User: The target is DNA topoisomerase IV from Flavobacteriaceae, possibly a single domain: MKKIILLFCAFAMASCYEAKHDCTDFKTGKFVSEVTINGVKKSTTSIRTDALVIETYEGKTDTATIRWVNDCEYILQKLHPKNMAEKQAISIRILTTLEKKYTFEFGIVGSDARQKGTATQIN
The starting nanobody is: DVQLVESGGGLVQPGGSLRLSCAASGFTSGIKVMGWFRQAPGKEREFIGSINWRRGTTFYAVSEKGRFTISRDNSKNTLYLQMNSLRPEDTAVYYCAAVEQTAGYSTVYWGQGTLVTVSS
How does it sit?

Model: All structures and binding effects here are inferred by computation, not measured. Numbering is sequential along each chain.

The binder's CDR2 engages target Asp50 through an Asn52 hydrogen bond and an Arg55 salt bridge. In CDR3, Gln101 and Gly104 hydrogen-bond to the target strand carrying Ile66 and Arg67. The binder's Val33, Phe37, Phe47, Val99, Val108 and Trp110 cover a largely nonpolar patch including target Ala51, Leu52, Ile54 and Leu79.

User: What do the binder edits Asn52Tyr, Phe59Ile and Gly104Asn do?

Model: Predicted binding is much weaker, so the start remains the working design. The edits remove the amide bonded to target Asp50, the ring against target Thr28 and Thr49, and a flexible glycine. The variant cannot be placed reliably, leaving the cause unclear.

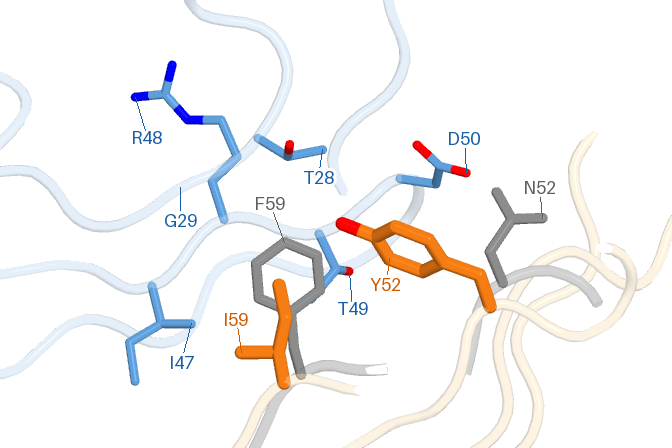
Phe59Ile and Asn52Tyr near target Thr28, Thr49 and Asp50, with old side chains gray, new ones orange and target residues blue. The close-ups each come from a single predicted structure, whose polar contacts are dashed; the description keeps to bonds found in a majority of the models.

User: And Ser50Asn, Asn52Tyr and Ser106Val?

Model: The calculation strongly disfavors them. Binder Ser50 only grazes target Thr49, while Ser106 rests on target Thr65. Larger CDR2 residues may crowd target Asp50, though the new contacts are uncertain.

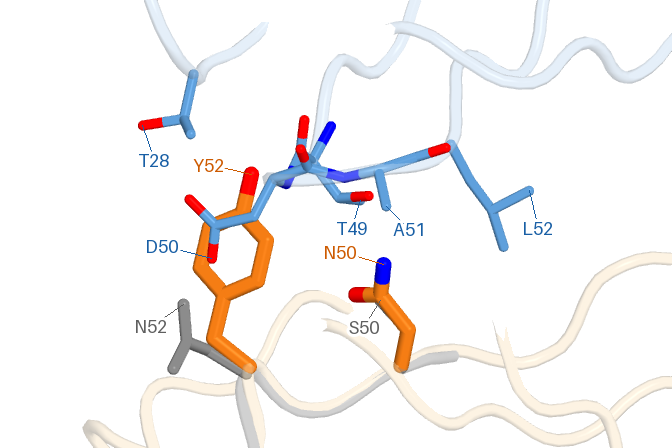
Asn52Tyr and Ser50Asn, overlaid on the earlier pose, near target Thr49 and Asp50.

User: What about Phe59Ser with Gln101Phe?

Model: This is a far poorer predicted binder, with no dependable pose. Serine offers target Thr28 and Thr49 little surface, and phenylalanine cannot reproduce glutamine's hydrogen bond to the target's Ile66 backbone. Either loss could matter.

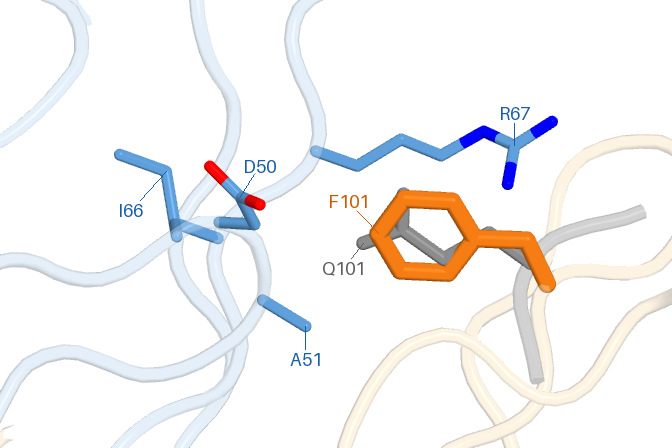
Gln101Phe beside target Ile66 and Arg67.

User: Tyr105Gln alone?

Model: It is predicted to be neutral and is not kept. Both side chains merely brush target Arg67, suggesting that this CDR3 ring contributes little.

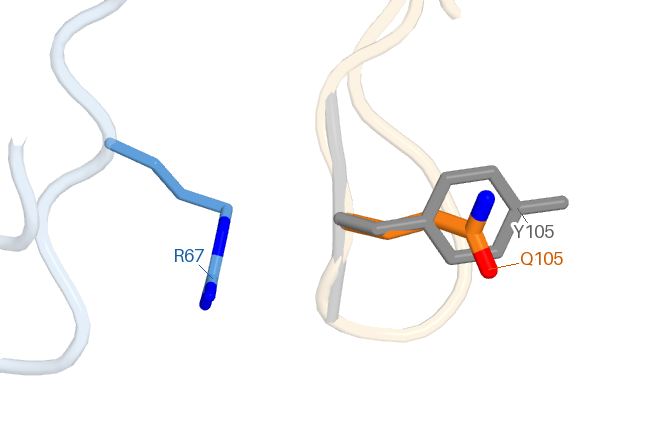
Tyr105Gln beside target Arg67.

User: How do Asn52Thr and Gln101Tyr fare?

Model: They are predicted to be highly deleterious. The amides bonded to target Asp50 and Ile66 go together, and no trustworthy model shows whether the new hydroxyls find partners.

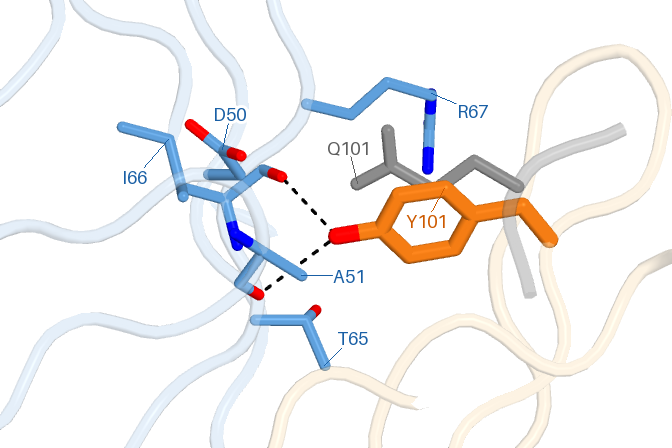
Gln101Tyr near target Asp50, Ile66 and Arg67.

User: Gln101Glu with Tyr105Asp?

Model: Predicted binding is far weaker. Acids near target Arg67 might seem attractive, but glutamate lacks the amide hydrogen that Gln101 probably donates to the target's Ile66 backbone. Without a settled pose, that explanation is tentative.

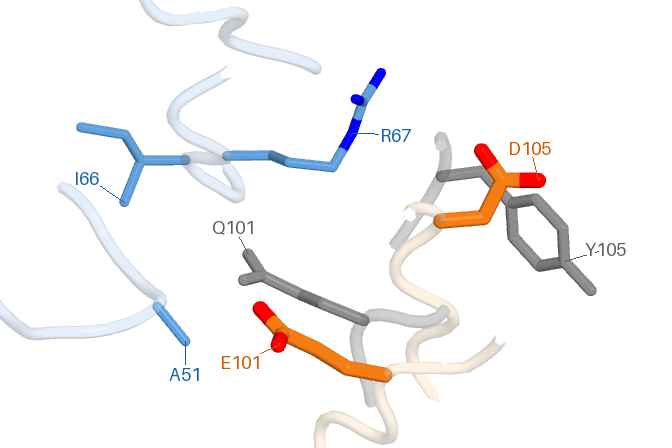
Gln101Glu and Tyr105Asp near target Ile66 and Arg67.

User: What happens with Arg55His, Tyr105Glu and Ser106Gln?

Model: The set is predicted to be severely damaging. Histidine, shorter and mostly uncharged, likely forfeits the salt bridge to target Asp50, while glutamine adds bulk against target Thr65. The resulting arrangement is unresolved.

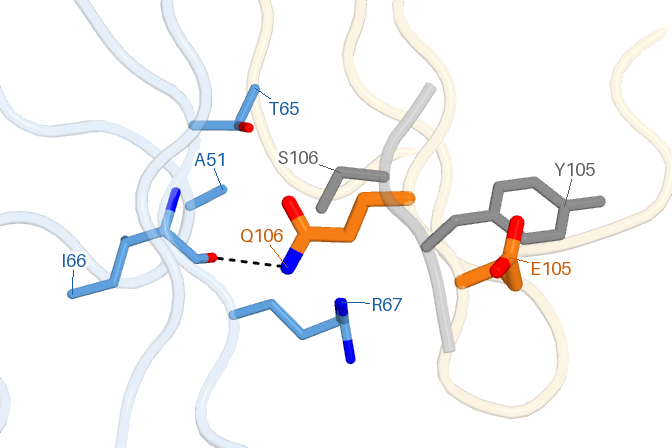
Ser106Gln and Tyr105Glu near target Thr65 and Arg67.

User: And Val33Leu, Phe59Tyr and Gly104Leu?

Model: They are predicted to be tolerated, without gain, and are not kept. In CDR1, Leu33 touches target Ala51 and Leu52 instead of Asp50 and Ala51. Tyr59 adds a hydrogen bond to target Thr28 and reaches target Ile47. Leu104 keeps the backbone bond to target Arg67, so glycine appears dispensable, and binder Ala103 adds another. Why these additions bring no advantage is unclear.

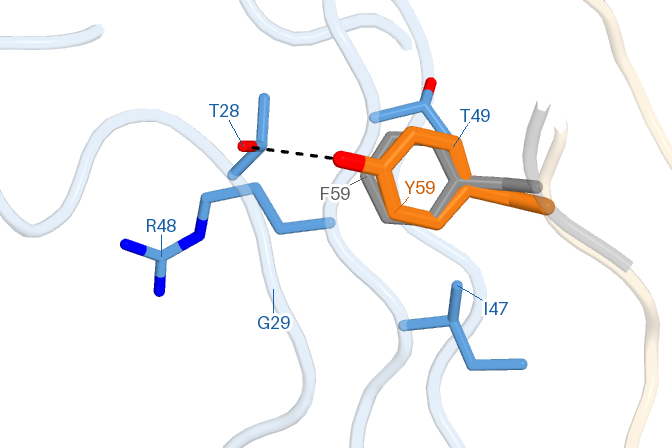
Phe59Tyr among target Thr28, Ile47 and Thr49.

User: Ser106Asn by itself?

Model: It gives a poorer predicted binder, whose placement is uncertain. Serine fits against target Thr65, where the longer amide may be awkward.

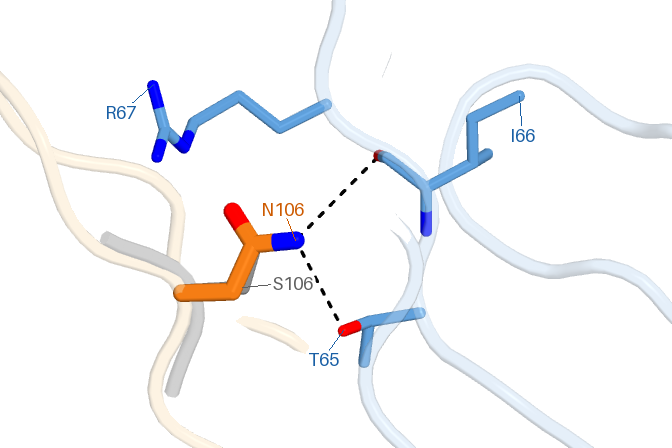
Ser106Asn beside target Thr65.

User: Arg55His with Gln101Glu?

Model: This pair is heavily disfavored by the calculation. No convincing complex emerges, plausibly because both the salt bridge to target Asp50 and the hydrogen bond to target Ile66 suffer.

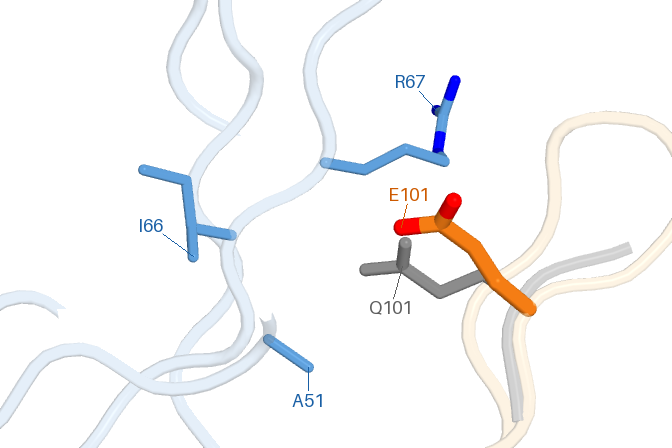
Gln101Glu near target Ala51, Ile66 and Arg67.

User: What about Tyr105Gln with Ser106Trp?

Model: Predicted binding is much weaker, with no clear pose. Since Tyr105Gln alone is neutral, tryptophan is the likely cause, perhaps too large for serine's place against target Thr65.

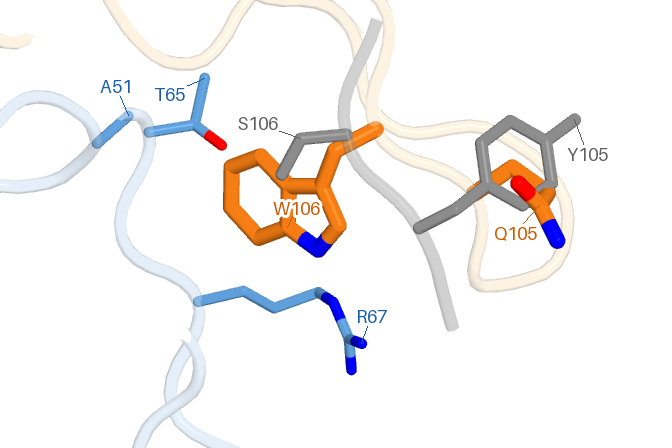
Ser106Trp and Tyr105Gln, overlaid on the earlier pose, near target Thr65 and Arg67.

User: And Gln101Arg alone?

Model: It is predicted to be very damaging. Glutamine bonds to the target's Ile66 backbone while lying against its Arg67. Arginine cannot be positioned with confidence, but its length may spoil that fit and its charge may repel target Arg67.

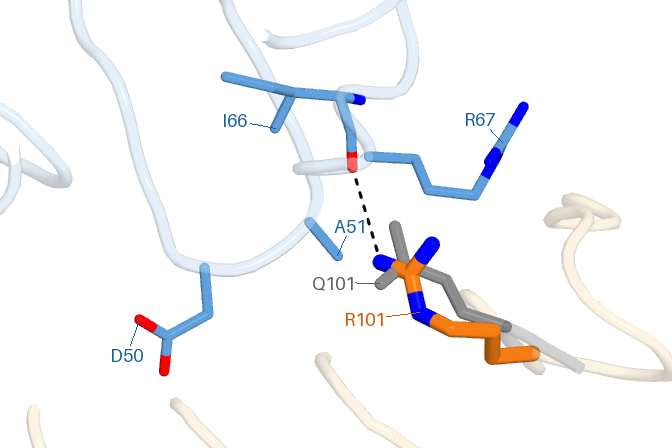
Gln101Arg beside target Ile66 and Arg67.

User: Gly104Asp, Tyr105Asp and Val108Leu?

Model: They make a far poorer predicted binder. Adjacent acids could disturb the loop bonded to target Arg67, or leucine could crowd valine's partner, target Leu79. The model is too uncertain to separate these possibilities.

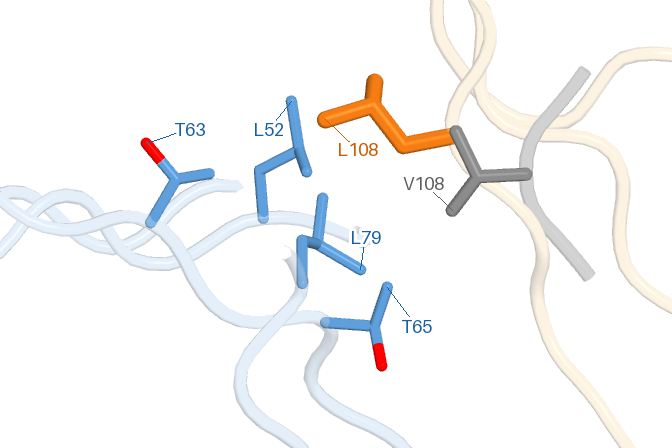
Val108Leu near target Leu52, Thr65 and Leu79.

User: How about Tyr105Arg with Ser106Thr?

Model: Predicted binding is stronger, and this becomes the working design. Arg105, like tyrosine, only skims target Arg67. Thr106 stays against target Thr65, keeping a hydroxyl and adding a methyl that may improve the fit. Binder Phe37 gains target Leu79, while binder Phe59 loses target Thr28. The trial isolates neither edit.

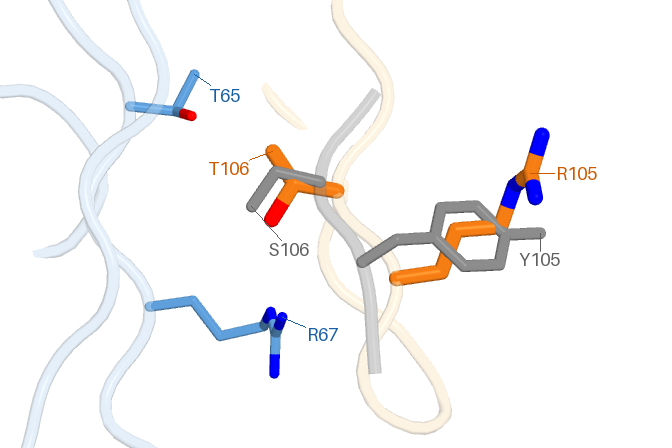
Ser106Thr and Tyr105Arg beside target Thr65 and Arg67.

User: Asn52His, Gly104Glu and Thr106Tyr?

Model: Together they are predicted to be strongly deleterious. Rings replace small residues against target Asp50 and Thr65, and an acid enters the loop at target Arg67. Crowding is plausible, although the new geometry is undetermined.

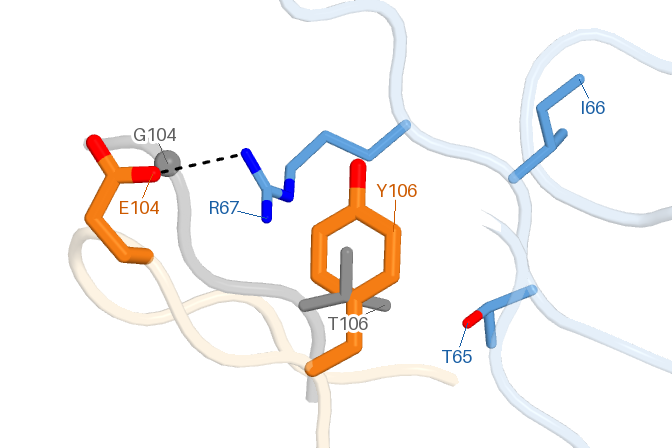
Thr106Tyr and Gly104Glu near target Thr65 and Arg67.

User: What do Asn52Arg and Phe59Tyr do?

Model: The calculation disfavors them. Arg52 trades the hydrogen bond to target Asp50 for a salt bridge and touches target Thr49, while Tyr59 keeps phenylalanine's contacts with target Ile47 and Thr49. New contacts form elsewhere, but binder Val99 loses target Leu52 and binder Trp110 loses target His80. Accommodating arginine may shift the binder at the expense of packing.

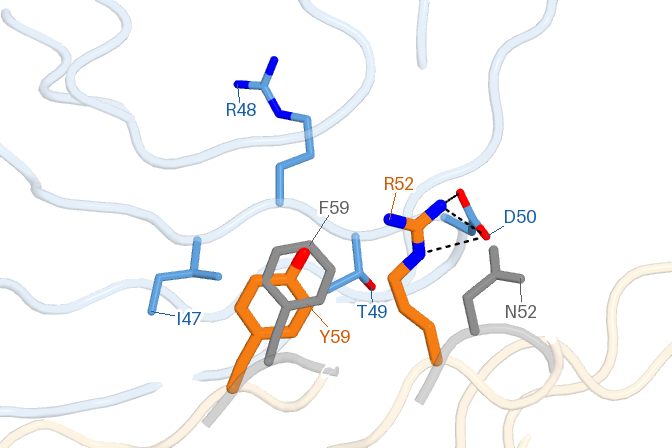
Phe59Tyr and Asn52Arg near target Ile47, Thr49 and Asp50.

User: And Ile31Val?

Model: It is predicted to be beneficial and joins the working design. This CDR1 side chain becomes one carbon smaller, but neither version touches the target consistently, so contacts do not explain the gain.

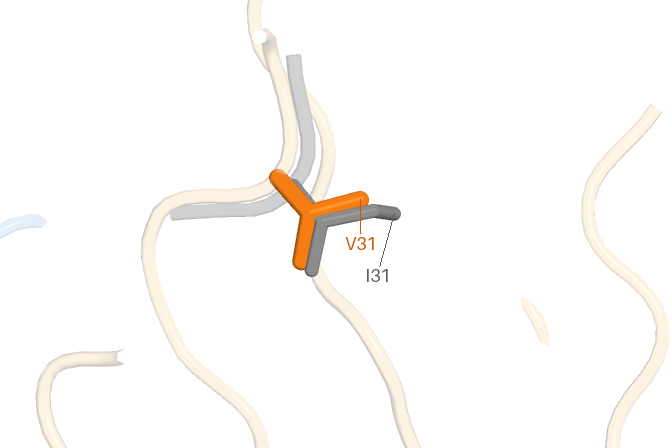
Ile31Val, with no target residue close enough to draw.

User: Asn52Ala, Ala103Arg and Gly104Tyr?

Model: These are favored by the calculation and carried forward. Ala52 gives up the hydrogen bond to target Asp50 and hardly reaches it. Arg103 makes a backbone hydrogen bond to target Arg67, where alanine has no lasting contact, and Tyr104 retains glycine's. The extra bond may help, but a similar one accompanies the neutral Gly104Leu trial, and no single edit can take credit.

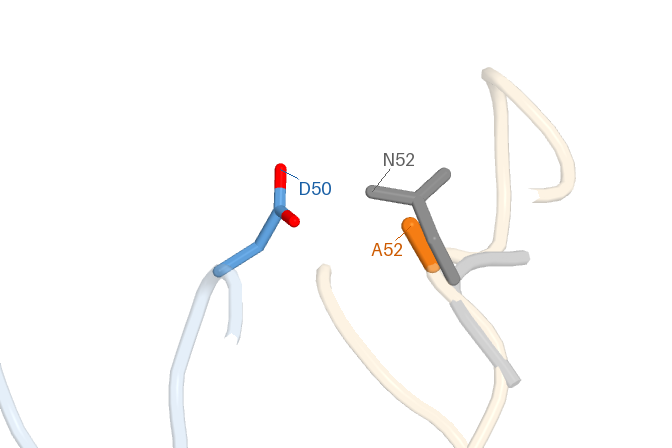
Asn52Ala beside target Asp50.

User: Which design is best overall?

Model: The one carrying Ile31Val, Asn52Ala, Ala103Arg, Gly104Tyr, Tyr105Arg and Ser106Thr is a far better predicted binder than the start, with moderate confidence in its interface.
Its sequence is: DVQLVESGGGLVQPGGSLRLSCAASGFTSGVKVMGWFRQAPGKEREFIGSIAWRRGTTFYAVSEKGRFTISRDNSKNTLYLQMNSLRPEDTAVYYCAAVEQTRYRTTVYWGQGTLVTVSS

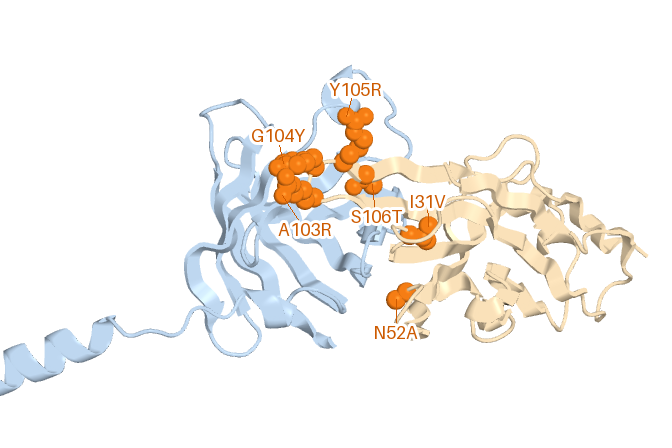
The final complex, with the target pale blue, the binder pale orange and changed side chains as orange spheres.

User: What does this target want from a binder?

Model: The predictions favor a CDR3 that follows the target's Thr65 to Arg67 strand, with glutamine at 101, backbone hydrogen bonds from 103 and 104, and a small hydroxyl-bearing residue at 106. They also favor designs retaining Arg55 opposite target Asp50, an aromatic residue at 59 against target Thr49, and nonpolar cover over target Ala51, Leu52, Ile54 and Leu79. Binder position 52 can be small and need not hydrogen-bond.

They disfavor replacing Gln101 or enlarging position 106 beyond threonine. Bulky residues at 52, histidine at 55 and acids at 104 or 105 also look risky, though that evidence comes only from combined edits.